A minibinder against the nucleoid-associated protein KJN90_12745

The surface covered by the starting binder was largely hydrophobic: two helical stretches and an adjoining loop of KJN90_12745, a nucleoid-associated protein from Gammaproteobacteria. The binder had 64 residues in three helices. All structures and changes in binding described here were computed, and none was measured.

Target sequence: MKQARDMQEQMKKAQEEALSNVVEGESGAGMVKITMNGRHDVKQVELAAGLLQEDKEVVEDLIAAAVNDAVRKIEDSNKEALSGMASGFKLPEGFKFPF

Starting binder: SSPEEERLKEVAEKARRMLRMAKEQGDEEMEKKLKKRILKMAVLVRIIGPSEEVAELFEEVLNE

The predicted pose of the binder on its target:
Amino acid sequence: MKQARDMQEQMKKAQEEALSNVVEGESGAGMVKITMNGRHDVKQVELAAGLLQEDKEVVEDLIAAAVNDAVRKIEDSNKEALSGMASGFKLPEGFKFPF
Amino acid sequence: SSPEEERLKEVAEKARRMLRMAKEQGDEEMEKKLKKRILKMAVLVRIIGPSEEVAELFEEVLNE
């Protein structure tokens, strides 16, 4: 009973920590930078000086690209963490992973 | 189910066997290390997928 509640609390804390992980998405060689966490909250948008002098469509496209880059980085970071942890389950020599 | 899901199910079964071996050998340090890793994997699977079913498998291993 107490062990099950402790595990649930630990899992909730670990989940909150993973979802608070932050990346920086970018586009246009850094002209747009977006700070995003694992919940996909956009924490900050930075636009290079002079970007607002560009055509509206250019700015809109770069913002969308930076958001998509941030989402990709979140997904890649989580996949790398999961893959790294999975590799720690090595069986005795002679056992083969199907992947 | 997806190839990614099948791979993680196999990892969960592997984790179950390793945890059982650590318990049978009385290797408390290995048991603790394995449980910590399994807990972190369950969390990540719930966040990114591939499914809640796989996350539940890792959680079941922890409760054995």

The binder's second helix supplied most of the interface, lying against target M11, A14, Q15 and L19 in one stretch and L82 and M85 in the other. Its first two helices together surrounded target F89. Each variant was made from the best design so far, the template, and compared with it.

Predicted affinity improved after V45->I. Valine and isoleucine both rested against target L82, while binder R37 lost its contact with target G88. The extra carbon probably filled the space beside the leucine better while keeping a branched, nonpolar shape. This variant became the template.

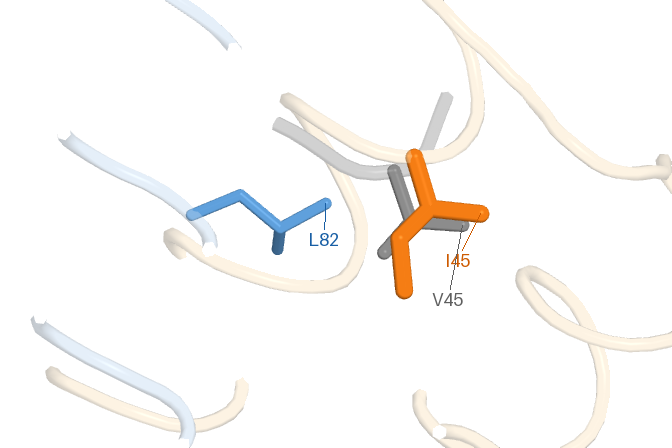
V45->I beside target L82, with the old side chain gray, the new one orange and target residues blue. In every panel, a dashed line is a polar contact in that particular model; only those that persist from model to model count as bonds in the text.

I'd call M21->L + M41->W a heavy loser for predicted binding. Binder M21 had only grazed target F95, whereas M41 sat among target L82, M85, A86 and F89. The variant could not be placed reliably on the target. Tryptophan may have been too bulky there, but the two mutations could not be separated.

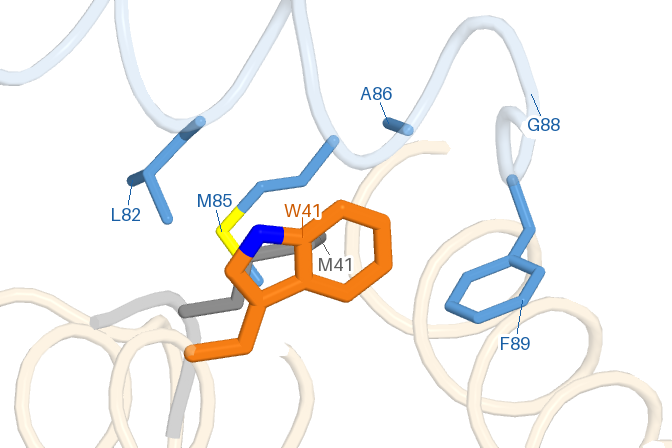
M41->W with target L82, M85, A86 and F89.

Taken alone, V43->M was predicted to bind far less tightly than the template. The valine had nestled against target M11, A14 and Q15, and with methionine no dependable binding arrangement emerged. I suspect the helices approached too closely here to suit a long side chain.

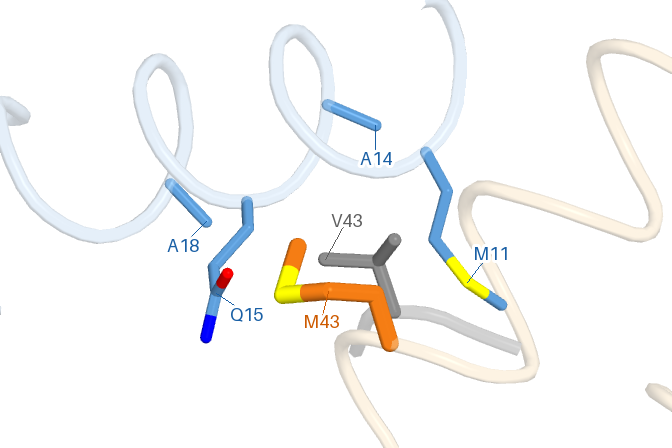
V43->M with target M11, A14, Q15 and A18.

M21->E + L34->H, placed in the template, shifted predicted binding favorably. Glutamate gave up the methionine's glancing touch on target F95, and histidine kept the leucine's contact with target F89. Elsewhere, binder E4 reached target P98 and F99, binder R7 reached F95, and binder V11 left F89. Better engagement of the target's tail may explain the gain, though neither mutation could be credited individually. Both were carried forward.

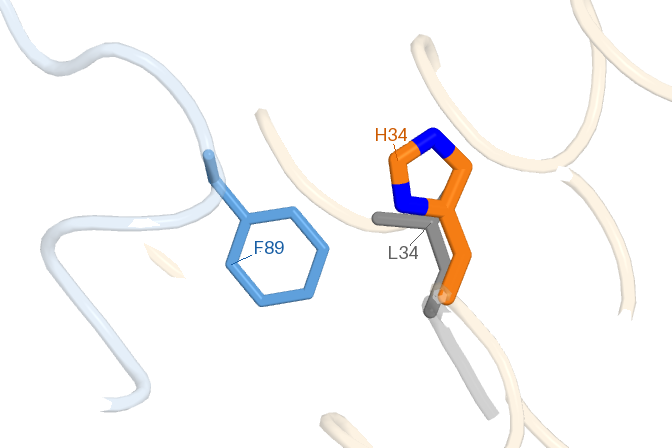
L34->H beside target F89.

Computed affinity was essentially unchanged after L39->V. Both side chains lay against target Q10 and M11, so the shorter one apparently covered that patch adequately. The template kept leucine.

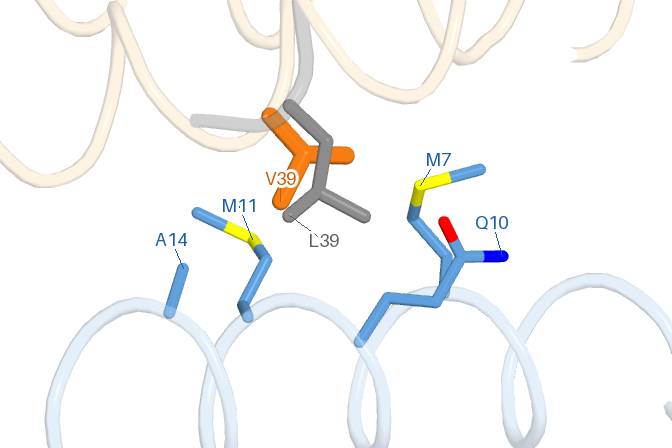
L39->V with target M7, Q10, M11 and A14.

I'd count A15->M + L44->I as a major loss in modelled binding. Binder A15 had touched target F89, and L44 had fitted against target N78, A81, L82 and M85. The variant had no trustworthy docked position. Methionine might have crowded the phenylalanine, or isoleucine's branching near the backbone might have spoiled the fit at 44.

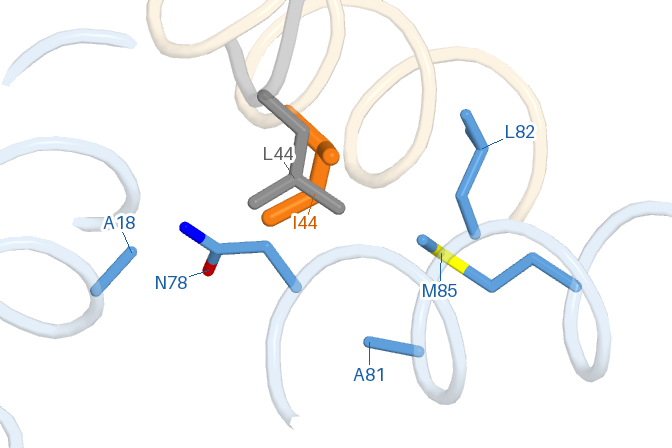
L44->I with target N78, A81, L82 and M85.

On its own, P50->I was expected to bind more tightly than the template. The proline, in a binder loop, had no consistent partner on the target, while isoleucine just brushed target L82 and F99. Binder K14 also traded its contact with target F89 for a hydrogen bond to the backbone of target K90. The light hydrophobic contact or a change in loop shape could have helped. This became the new template.

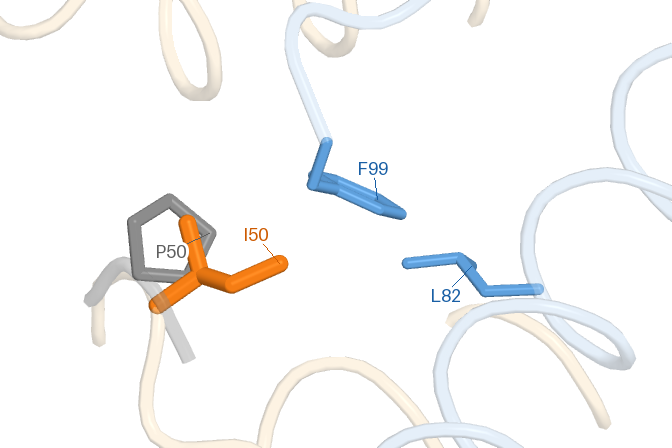
P50->I with target L82 and F99.

A42->P moved predicted binding unfavorably. Proline met target M11 more fully than alanine had, and binder L39 and I50 gained contact with target M7 and F99, respectively. However, binder H34 and M41 both lost target F89, and binder K14 lost its hydrogen bond. Proline lacks a backbone NH, so it probably distorted the main binding helix.

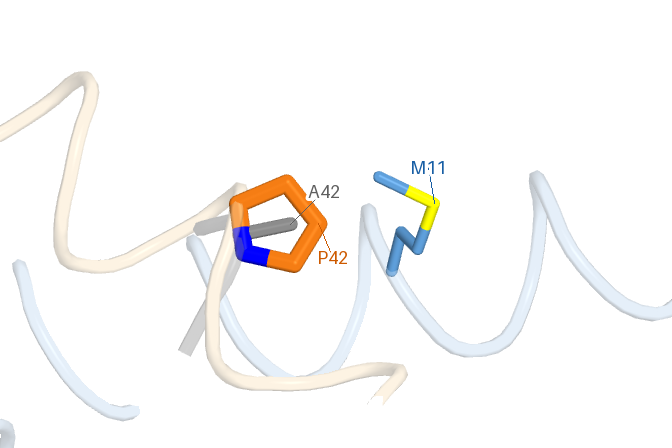
A42->P beside target M11.

Modelled affinity fell sharply after A15->V + I50->V. V15 still touched target F89, and V50 settled against target F99 without reaching L82. Binder P3, E4 and R7 lost interactions with target P98, F99 and the K96 backbone, respectively. A larger residue at 15 may have shifted the first helix, which would fit the methionine result, but both substitutions at 15 came with a second mutation.

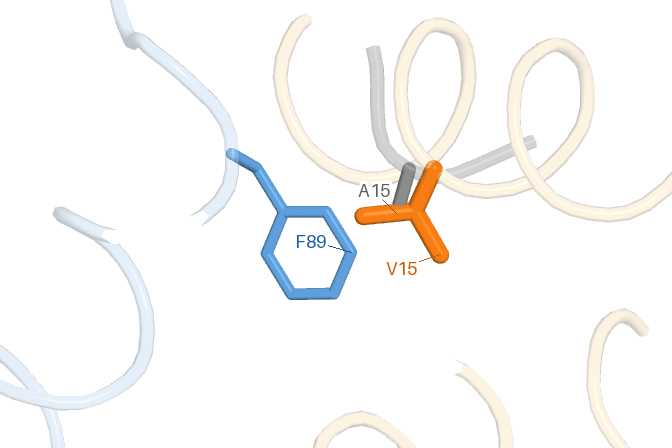
A15->V beside target F89.

I'd call L39->V, now tried in the template carrying I50, neutral for predicted binding. Valine again preserved the contacts with target Q10 and M11, suggesting that either aliphatic residue served. Leucine stayed.

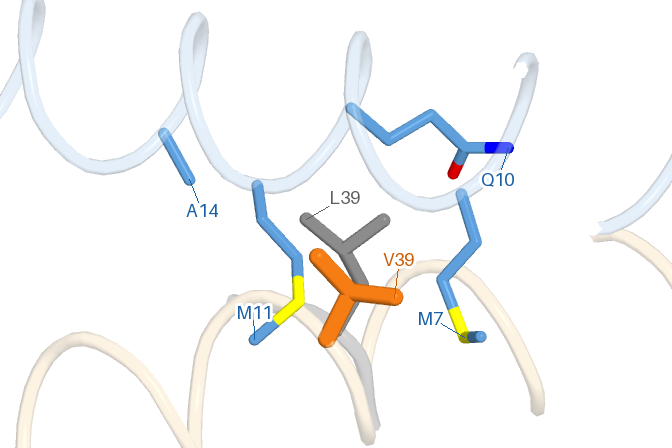
L39->V with target M7, Q10, M11 and A14.

By itself, E31->Q was predicted to bind about as tightly as the template. Neither residue made steady contact with the target, so removing the charge presumably mattered little. It was not kept.

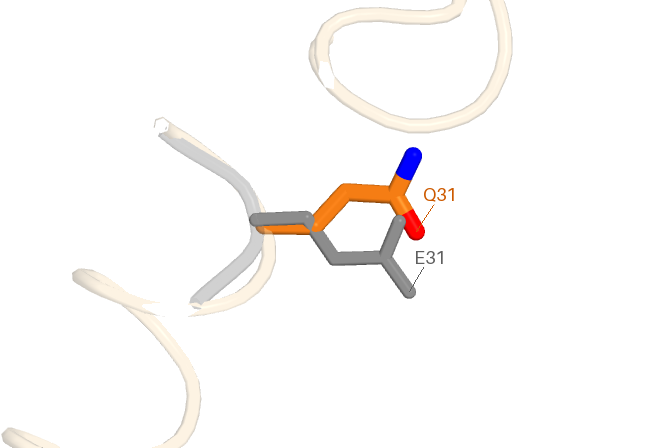
E31->Q, with no target residue close enough to be drawn.

V43->Y, introduced into the template, shifted computed binding strongly for the worse. Tyrosine kept target Q15 and reached A18, but lost M11 and A14. Binder I47 also left target L19, and binder E59 left target M11. New contacts, including a salt bridge from binder K40 to target E17, did not compensate. As with methionine, the side chain seemed too large to let the helices sit together properly.

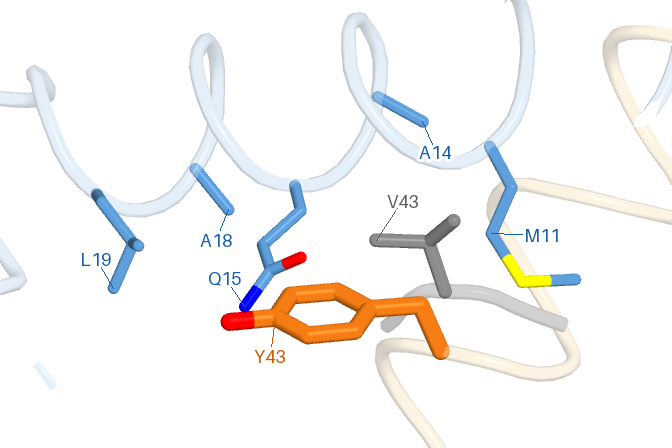
V43->Y with target M11, A14, Q15, A18 and L19.

Predicted affinity was greatly reduced after R7->V + V43->M. V7 stayed against target F95 and F97 but could not make the arginine's hydrogen bond to the K96 backbone. Binder E10 and V11 lost target F95 too. M43 retained the valine's partners and added target A18, yet methionine there had already been very damaging in an earlier template, so the cost of losing R7 remained unknown.

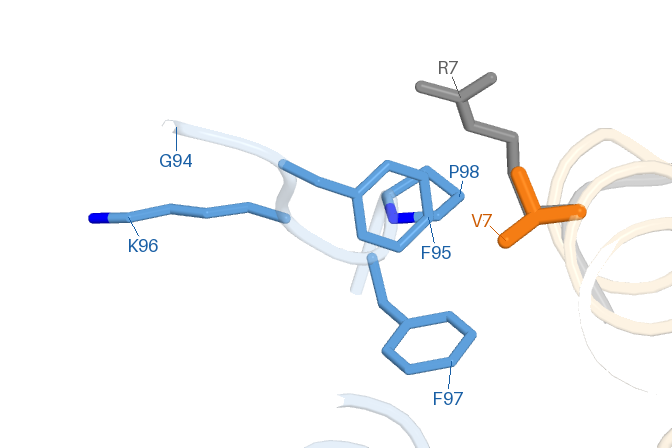
R7->V with target F95, K96 and F97.

I'd rate R37->L as neutral for modelled binding. Leucine gave up the hydrogen bond to the backbone of target M85 but still lay against M85, G88 and F89, and binder I50 gained firmer contact with target F99. The arginine's nonpolar stem therefore seemed more useful than its charged tip. The template retained R37.

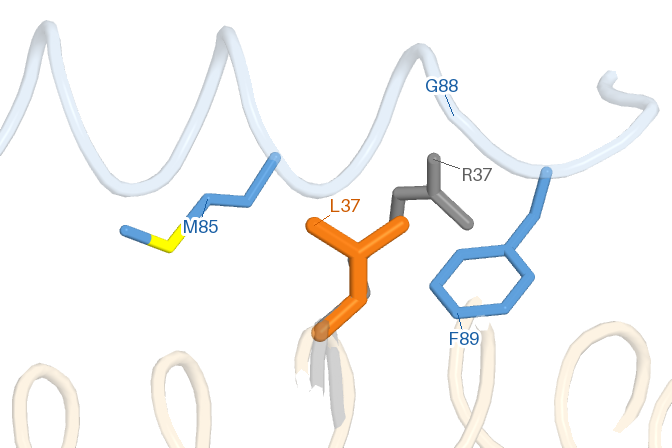
R37->L with target M85, G88 and F89.

Taken together, H34->L + R37->Y were expected to bind less tightly than the template. The restored leucine left target F89 and only skimmed F97 and F99. Tyrosine kept the M85 hydrogen bond and touched target M85, F89, F97 and F99. Binder R7 gained a hydrogen bond to target S87 but came close to the like-charged K90, while binder P3 and E4 lost the end of the target's tail. The tail appeared to have rearranged unfavorably, though I could not assign that to either mutation.

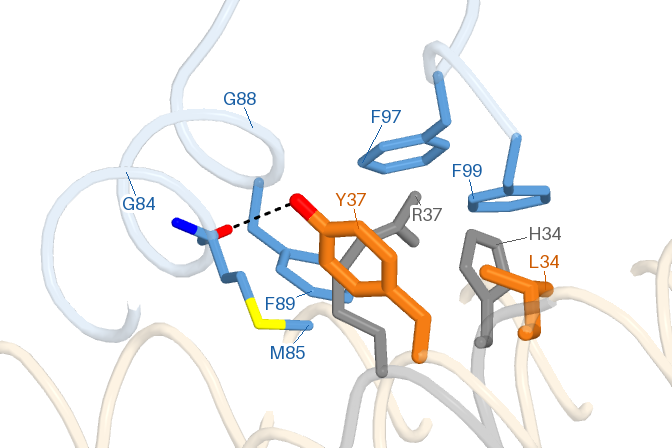
H34->L + R37->Y with target M85, F89, F97 and F99.

M41->L left predicted binding about where it was. Leucine met the same target residues, L82, M85, A86 and F89, as might be expected of a similarly sized hydrophobe. Binder R37 and I45 lost some packing against the target, while I50 gained some. Methionine stayed.

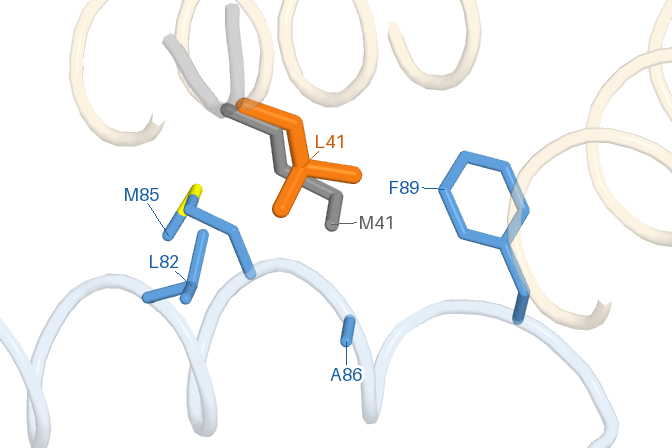
M41->L with target L82, M85, A86 and F89.

Computed affinity dropped after R37->E. Glutamate touched only target F89, losing M85, its hydrogen bond and G88. Binder P3, L8 and E10 also lost target P98, L82 and F95, respectively. Since leucine had managed without the hydrogen bond, the likelier problem was a carboxylate against nonpolar surface and backbone carbonyls. It was not adopted.

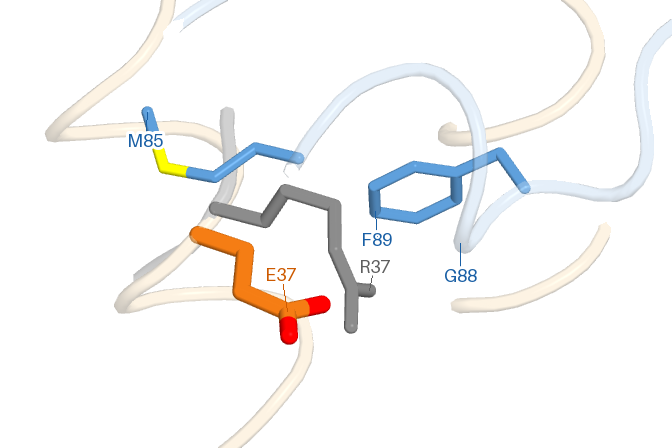
R37->E with target M85, G88 and F89.

The best design overall carried M21->E + L34->H + V45->I + P50->I. It was predicted to bind far better than the starting binder, with a confidently modelled interface.

Final binder: SSPEEERLKEVAEKARRMLREAKEQGDEEMEKKHKKRILKMAVLIRIIGISEEVAELFEEVLNE

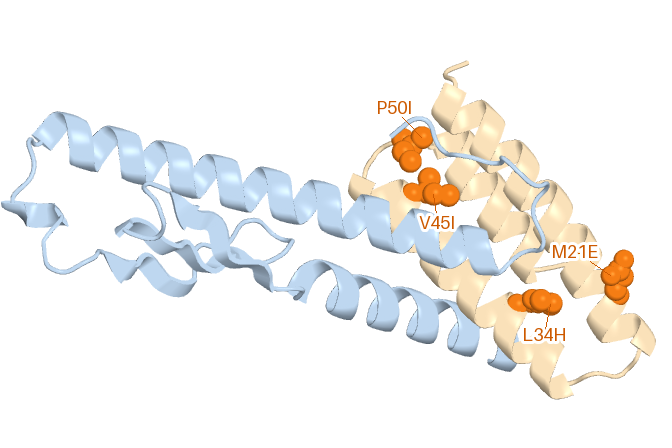
The final complex, with the target pale blue, the binder pale orange and side chains that differ from the start as orange spheres.

For this target, the predictions favor a closely fitted, mostly hydrophobic second helix. Binder position 43 needs a compact residue such as valine against target M11, A14 and Q15. Around target L82, the favored set is isoleucine at 45 and methionine or leucine at 41, alongside L44 and I48. Position 39 accepts leucine or valine, and position 37 accepts arginine or leucine across target M85 and F89. Isoleucine is preferred to proline at loop position 50.

The better models also keep target F89 surrounded by binder A15, M18, H34 and I38, and hold the target's tail against the first helix through P3, E4, R7, E10 and V11, although those contributions were not isolated. The predictions argue against large side chains at 43, proline at 42 and glutamate at 37. Enlarging A15, putting tryptophan at 41 or isoleucine at 44 also looks risky, on the weaker evidence of paired mutations.